The target is a bacterial protein of the DUF3969 family. The site is a mostly helical surface that mixes acidic and other polar side chains with hydrophobic patches.

Target sequence: MKISINADDLDQFKFFLNTLLLGGVTALLQKKANIDDIEYLMFGPKSIELLKLIPVEPVYSDLIHQGTEIEDIASLLPGELNNYLESLQEAILHNYQSISLSKQDPVKITLFFDKTEYLVK

The binder is an antibody Fv, which starts as: VH: EVQLVESGGGLVQPGGSLRLSCAASGFTHSPLQAHWVRQAPGKGLEWVASINVDSGKTYYADSVKGRFTISADTSKNTAYLQMNSLRAEDTAVYYCARSYAPNQFHYWGQGTLVTVSS VL: DIQMTQSPSSLSASVGDRVTITCRASQSIVKQLAWYQQKPGKAPKLLIYSADYLESGVPSRFSGSRSGTDFTLTISSLQPEDFATYYCQQALIYPLTFGQGTKVEIK

This is the structural model for those sequences.
């Protein structure tokens, strides 16, 4: 099963990325998701390498770098975890000010199922 | 081109007050944080204050708490540092800095000199 | 409060030398450390954020690394424009704190 995201321009891509980051960080703040699952989803080295190829503002790659440290903070400095997550959430929320979606074609998510695998008989 | 321009420095007597301004230009969108960092003559860098311009939440070094107030006017892209009850040890070049991501000082102004002489 | 201890306080080096500056945090700051360069009469300039990521536009001869609470800035081949004072800064916990600086001089 594959999910593809179709973004017409950088603002649509930034909106999707920023919203995904917000959801992940908020789920951690509300203690509704495991740190390992959120880090695997969005805070990995491959996400950082991907963003080097896309001409977005450096704040997005910096936020992903900071997200990679969440497990270490939870382990070594548990008293600082909520403050750290709140700081990330504030930065992510602020980023919406630099994203313009007054366009006719908003961000679209296309779910793609590989039906070839399921049709082999 | 991004520019941060500090103003309002000068010579003041102990116990006096000054208000520093930091006007930002060239940003497509206003950065989340503004900071003040000072450097006494021949000394290192010392963080003074930070503000989150969305929430208004502020943070201060212990050496300035109760005497200094950081503020921001987002409509003017300007941060301020109100400095009251100034002491000789407050003598420094005061830099403003701006951050999109927390506590990364991405942009710096040229600094403004504050001299508190007894 | 987190103390940041830089060493050495100054060093002399020649163009082409490999230069290493260290910074120790008094407690864990994970990778929340930045390095700045400051030339006389100028504002600091960000070189490295998150301990080992180069800021855009910074030459690749600069690199950062971490081992526990020990952080290192390395200049692989010193250039004439690299003679400056370097500061580390922890970004994790208020009050934000800087190291005392390392002056790199021509010799």
């Amino acid at each position: 099963m594959k999910i593809s995201i179709n973004a017409d321009d950088l603002d649509q891509f930034k909106f999707f990325l920023n919203t995904l980051l917000l959801g992940g960080v908020t789920a951690l703040l509300q203690k509704k998701a495991n740190i390992d699952d959120i880090e695997y989803l969005m805070f990995g080295p491959k996400s950082i390498e991907l963003l080097k190829l896309i001409p977005v503002e450096p704040v997005y790659s910096d936020l992903i770098h900071q997200g990679t440290e969440i497990e270490d903070i939870a382990s070594l400095l548990p008293g600082e975890l909520n403050n750290y997550l709140e700081s990330l959430q504030e930065a992510i929320l602020h980023n919406y000010q630099s994203i313009s979606l007054s366009k006719q074609d908003p961000v679209k998510i296309t779910l793609f199922f590989d039906k070839t695998e399921y049709l082999v008989k | 081109e991004v520019q941060l321009v500090e103003s309002g420095g000068g010579l003041v007597q102990p116990g006096g007050s000054l208000r520093l301004s930091c006007a930002a230009s060239g940003f497509t969108h206003s950065p989340l944080q503004a900071h003040w960092v000072r450097q006494a003559p021949g000394k290192g860098l010392e963080w003074v204050a930070s503000i989150n311009v969305d929430s208004g939440k502020t943070y201060y070094a212990d050496s300035v708490k109760g005497r200094f107030t950081i503020s921001a006017d987002t409509s003017k892209n300007t941060a301020y540092l109100q400095m009251n009850s100034l002491r000789a040890e407050d003598t420094a070049v005061y830099y403003c800095a701006r951050s999109y991501a927390p506590n990364q000082f991405h942009y710096w102004g040229q600094g403004t000199l504050v001299t508190v002489s007894s | 409060d987190i103390q940041m201890t830089q060493s050495p306080s100054s060093l002399s080096a020649s163009v082409g030398d490999r230069v290493t500056i260290t910074c120790r945090a008094s407690q864990s700051i994970v990778k929340q450390l930045a390095w700045y360069q400051q030339k006389p009469g100028k504002a600091p300039k960000l070189l490295i954020y998150s301990a080992d990521y180069l800021e855009s536009g910074v030459p690749s001869r600069f690199s950062g690394s971490r081992s526990g609470t020990d952080f290192t800035l390395t200049i692989s081949s010193l250039q004439p424009e690299d003679f400056a004072t370097y500061y580390c800064q922890q970004a994790l916990i208020y009050p934000l704190t800087f190291g005392q600086g390392t002056k790199v001089e021509i010799k």

Residues are numbered sequentially along each chain, not by an antibody scheme. All structures and outcomes here come from computational prediction, and none is measured. Each step alters the best design so far, called the template, and is compared with it.

## Step 1: the light-chain framework

What does light-chain Tyr49Arg do? The predicted binding is about the same, so the template stands. Tyrosine lies against the target's Asp62 and His65, whereas arginine forms a salt bridge with Asp62 and gives up His65. The gain and loss may cancel.

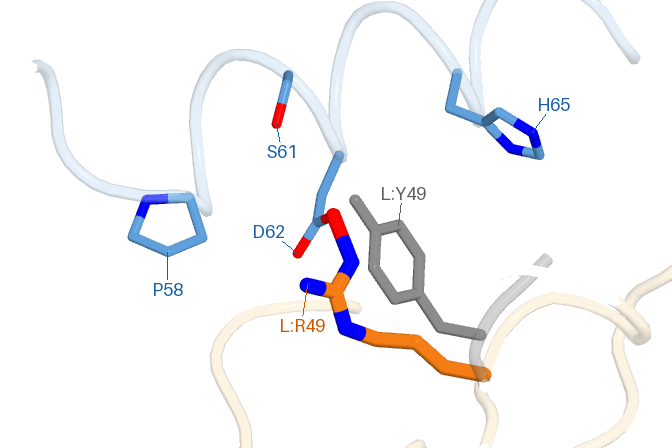
Light-chain Tyr49Arg near the target's Asp62 and His65, with the old side chain gray, the new one orange and target residues blue. Here and below, any dashes link polar atoms that lie close in one sampled model; only those that persist from model to model count as bonds in the text.

## Step 2: leucine in CDR-H3

How does heavy-chain Tyr100Leu fare? The modelled interface improves, and the replacement is carried forward. Both side chains rest on the target's Val59, but the smaller, aliphatic leucine may fit it more comfortably. Nearby, heavy-chain His29 trades the target's Gln97 for Glu57, Val59 and Tyr60, so the benefit could be partly indirect.

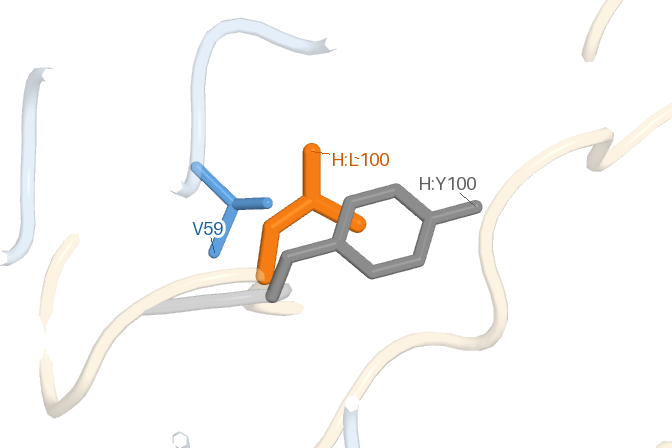
Heavy-chain Tyr100Leu beside the target's Val59.

## Step 3: two tryptophans

What follows from heavy-chain Lys57Trp and Ala101Trp? The design is a poorer predicted binder and is dropped. In CDR-H2, Lys57 grazes the target's Glu86, while tryptophan finds no stable contact. In CDR-H3, Trp101 presses on the target's Val59, Asp62 and Gln66, which alanine only brushes. Crowding there, or losing a positive charge near an acid, could be responsible.

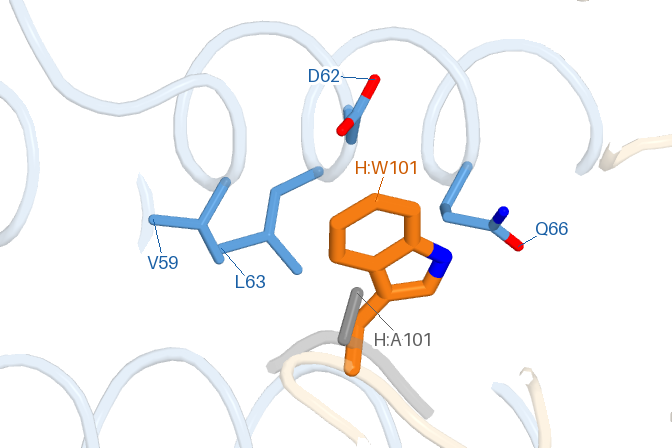
Heavy-chain Ala101Trp with the target's Val59, Asp62, Leu63 and Gln66.

## Step 4: CDR-H3 and CDR-L1

What about heavy-chain Gln104Arg with light-chain Ser28Ile? This design is more likely to bind, by the model, and becomes the template. Both original residues hardly reach the target. Arginine now makes a salt bridge to the target's Asp62 and lies along Gln66, while isoleucine meets the target's Leu77. Charge pairing and hydrophobic contact are both plausible gains, but their shares cannot be separated.

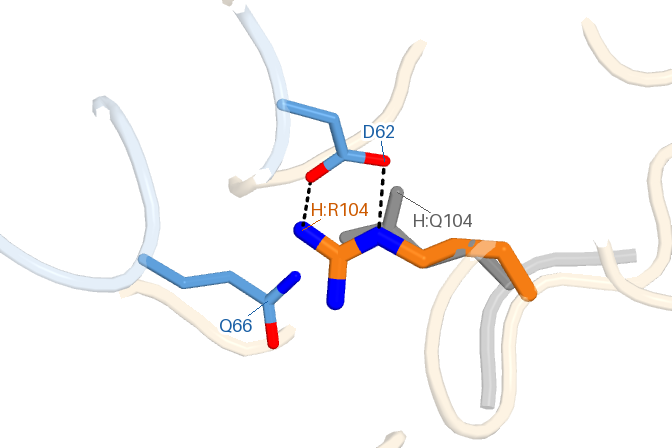
Heavy-chain Gln104Arg beside the target's Asp62 and Gln66.

## Step 5: neighbours in CDR-L1

How do light-chain Val30Leu and Lys31Asn compare? Together they score below the template and are discarded. Leucine keeps valine's contacts with the target's Asp72 and Ile73 and adds Leu77. Asparagine hydrogen-bonds to the target's His65, but the backbone bond from its position to the target's Glu69 disappears, as does a bond from light-chain Gln32 to that acid. A looser hold on Glu69 may outweigh the additions.

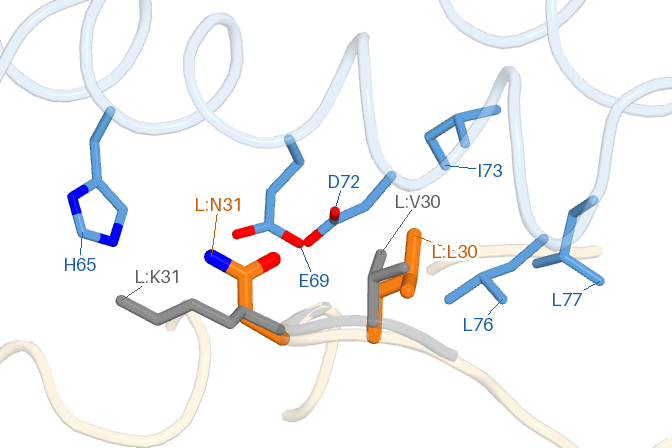
Light-chain Val30Leu and Lys31Asn with the target's His65, Glu69, Asp72, Ile73 and Leu77.

## Step 6: CDR-H2 and CDR-H3

What comes of heavy-chain Ser55Thr and His106Arg? They give a better predicted binder, and both join the template. Threonine exchanges serine's hydrogen bond to the target's Glu90 for a packing contact. Where histidine scarcely reaches the target's Asp62, the longer, reliably charged arginine forms a salt bridge and also leans on the target's Pro58. A second arginine at this acid is a reasonable explanation, though neither replacement is tried alone.

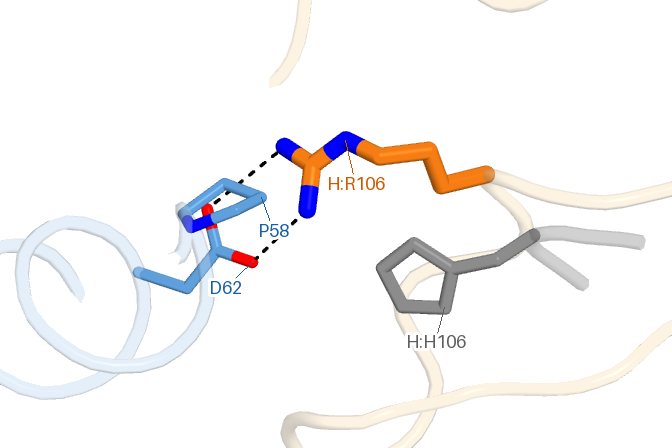
Heavy-chain His106Arg near the target's Pro58 and Asp62.

## Step 7: CDR-L1 and CDR-L2

What is the effect of light-chain Gln32Arg and Tyr53Asn? The design scores level with the template, and neither is kept. Arginine stays against the target's Tyr84 but swaps hydrogen bonds with Glu69 and Tyr84 for one with Gln66. Asparagine loses tyrosine's reach to the target's Ile48 and Lys52 while adding a hydrogen bond to His65. These positions seem to allow more than one arrangement.

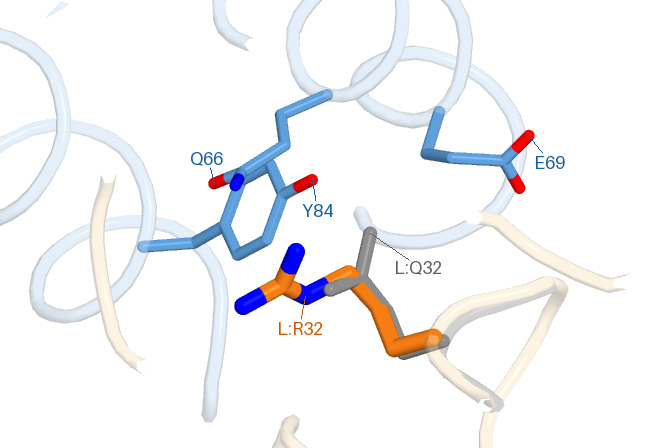
Light-chain Gln32Arg among the target's Gln66, Glu69 and Tyr84.

## Step 8: one larger, one smaller

Where do heavy-chain Val53Phe and light-chain Lys31Gly lead? The prediction hardly moves, and the template is retained. Valine, in CDR-H2, only skims the target's His94, and phenylalanine has no lasting contact. Glycine loses lysine's packing against the target's Glu69 but preserves the backbone hydrogen bond. Alongside step 5, this suggests that the bond matters more than the lysine side chain.

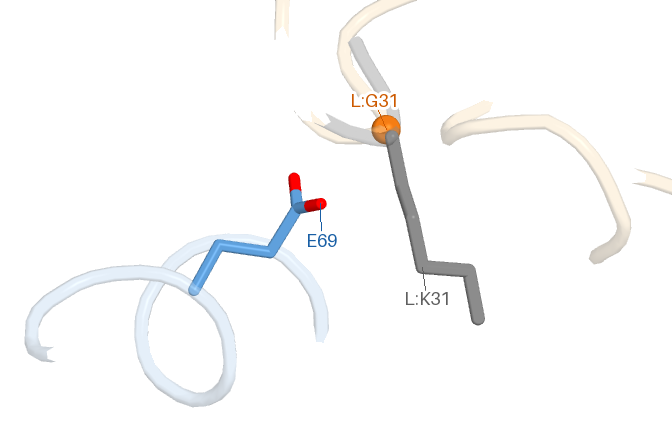
Light-chain Lys31Gly beside the target's Glu69.

## Step 9: aliphatic exchanges

How does the model judge heavy-chain Pro102Leu with light-chain Ile28Val? Binding is about as likely as before, so neither is adopted. Leucine keeps proline's contacts with the target's Ser87 and Ala91 and spreads onto Asp62, Leu63, Gln66 and Leu88. However, the backbone hydrogen bond to Gln66 goes, and heavy-chain Ala101 leaves Asp62 and Leu63, perhaps offsetting the gain. Valine touches the target's Leu76 and Leu77, as isoleucine does.

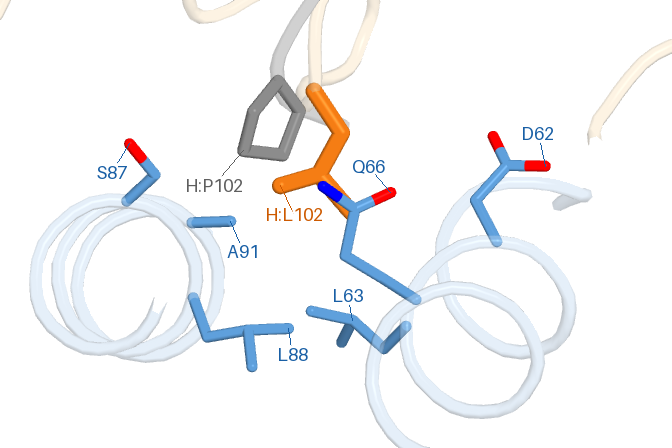
Heavy-chain Pro102Leu with the target's Asp62, Leu63, Gln66, Ser87, Leu88 and Ala91.

## Step 10: CDR-H1 and CDR-L3

What happens with heavy-chain Thr28Glu and light-chain Ile93Leu? The modelled interface holds steady, and the template stays. Threonine makes faint contact with the target's Glu57 and Ser98, while glutamate puts a like charge beside Glu57. Heavy-chain His29 shifts from the target's Glu57, Val59 and Tyr60 to Gln97, so the loop may adjust to the repulsion. Leucine, like isoleucine, rests on the target's Glu80.

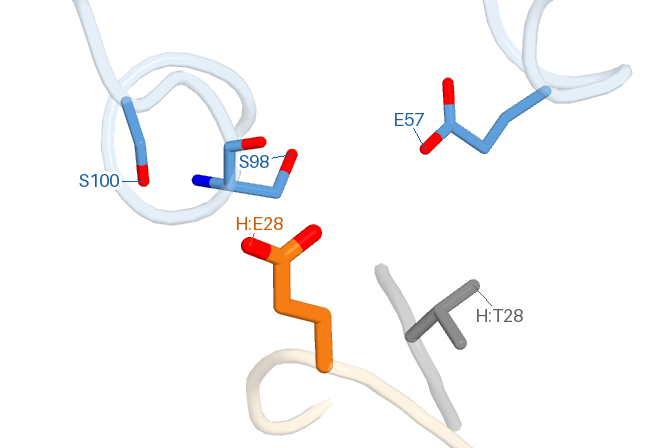
Heavy-chain Thr28Glu near the target's Glu57, Ser98 and Ser100.

## Step 11: two hydroxyl groups

How do heavy-chain Val53Thr and Arg104Tyr turn out? The modelled interface deteriorates, and both are set aside. Threonine remains at the fringe of the target's His94, just like valine. Tyrosine forfeits arginine's packing and salt bridge with the target's Asp62 and merely brushes Gln66. The lost charge pair is the likelier cause, although heavy-chain Ser30 also loses contacts with His94.

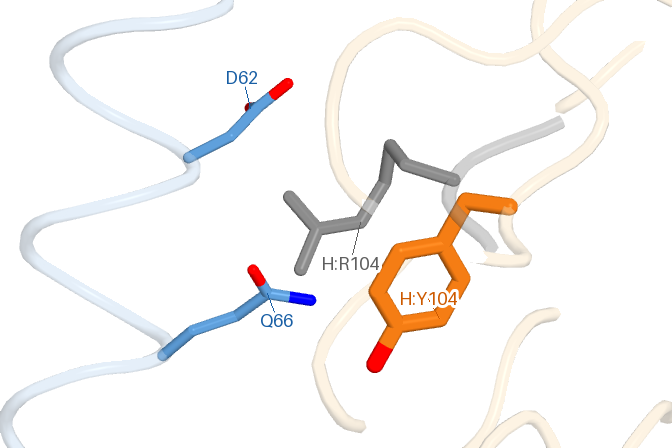
Heavy-chain Arg104Tyr near the target's Asp62 and Gln66.

## Step 12: the first CDR of each chain

What do heavy-chain Leu32Asp and light-chain Ile28Leu bring? By the model, the design is less likely to bind, and it is not kept. Aspartate still meets the target's Ala91 and His94, even adding a backbone hydrogen bond to His94, but shielding a charge from water in leucine's place is probably costly. The light-chain leucine retains the target's Leu77 and loses Leu76, which may contribute.

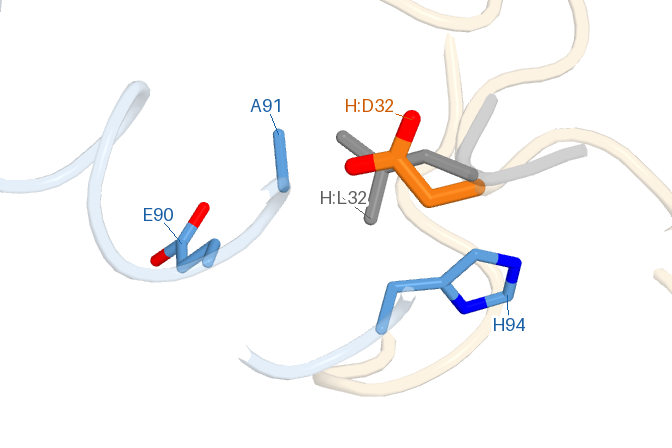
Heavy-chain Leu32Asp beside the target's Glu90, Ala91 and His94.

## Step 13: within CDR-H1

What results from heavy-chain His29Asp and Pro31Ile? The design scores far below the template and is dropped. Histidine touches the target's Glu57, Val59, Tyr60, Asn95 and Ser98 and hydrogen-bonds to Asn95. Aspartate keeps only Ser98 and the like-charged Glu57. Isoleucine preserves proline's backbone bond to the target's His94, but may leave the loop less rigid. Step 10 tolerates an acid near Glu57, so repulsion alone may not explain the fall. Lost packing and altered loop shape could compound it.

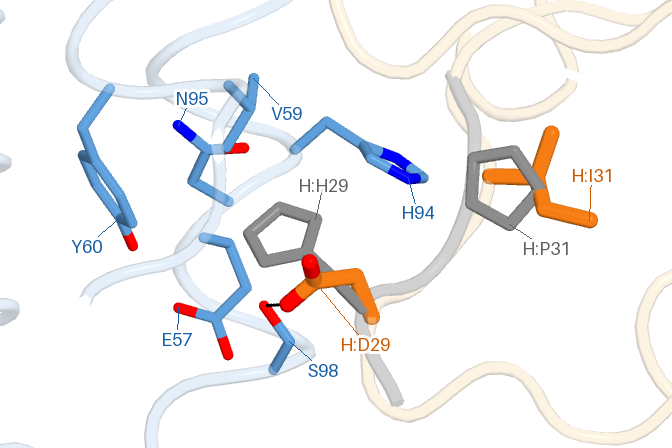
Heavy-chain His29Asp and Pro31Ile with the target's Glu57, Val59, Tyr60, His94, Asn95 and Ser98.

## Step 14: two phenylalanines

How do heavy-chain Ala101Phe and Arg104Phe fare? They make a poorer predicted binder, leaving the template in place. Phe101 trades alanine's contacts with the target's Asp62 and Leu63 for Gln66, Tyr84, Ser87, Leu88 and Ala91. Phe104 loses the salt bridge to Asp62 and only grazes Gln66. As in step 11, removing that arginine may be the cost, and the broader packing does not make up for it.

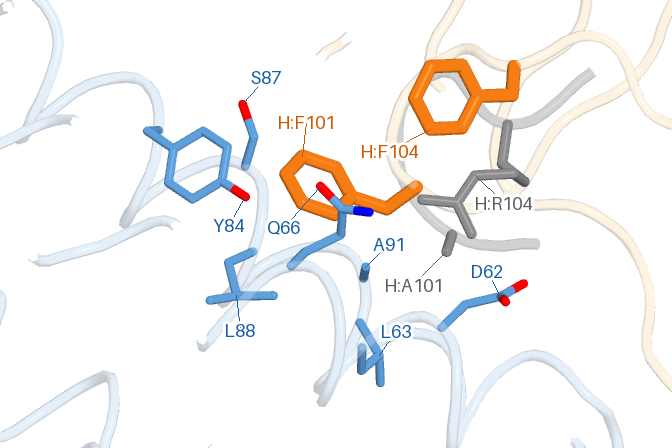
Heavy-chain Ala101Phe and Arg104Phe with the target's Asp62, Leu63, Gln66, Tyr84 and Leu88.

## What this target wants

The best design is the template from step 6, a far better predicted binder than the start. It carries heavy-chain Ser55Thr, Tyr100Leu, Gln104Arg and His106Arg, plus light-chain Ser28Ile.

Final sequence: VH: EVQLVESGGGLVQPGGSLRLSCAASGFTHSPLQAHWVRQAPGKGLEWVASINVDTGKTYYADSVKGRFTISADTSKNTAYLQMNSLRAEDTAVYYCARSLAPNRFRYWGQGTLVTVSS VL: DIQMTQSPSSLSASVGDRVTITCRASQIIVKQLAWYQQKPGKAPKLLIYSADYLESGVPSRFSGSRSGTDFTLTISSLQPEDFATYYCQQALIYPLTFGQGTKVEIK

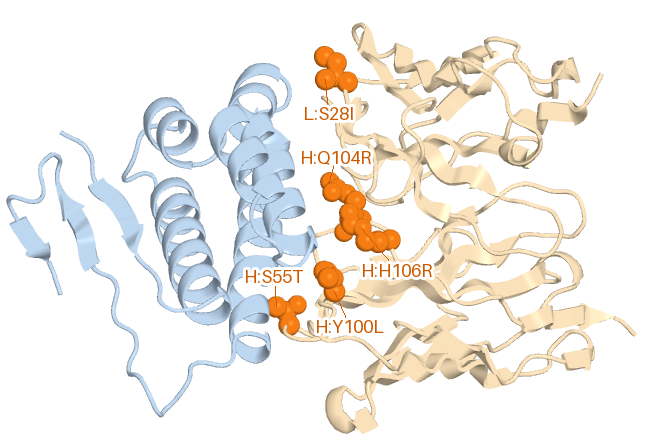
The final complex, with the target pale blue, the binder pale orange and side chains that differ from the start as orange spheres.

The predictions favor arginines at heavy-chain 104 and 106, paired with the target's Asp62. They also favor aliphatic side chains at heavy-chain 100, against the target's Val59, and at light-chain 28, against its Leu76 and Leu77. Heavy-chain His29 through Leu32 hold the target helix around His94, with polar heavy-chain CDR-H2 residues meeting its Glu90. At light-chain 31, the backbone bond to the target's Glu69 appears worth preserving.

Judging from paired replacements, the predictions argue against aspartate at heavy-chain 29 or 32 and aromatic rings at heavy-chain 101 or 104. Extra bulk and wider contact do not by themselves improve the modelled interface.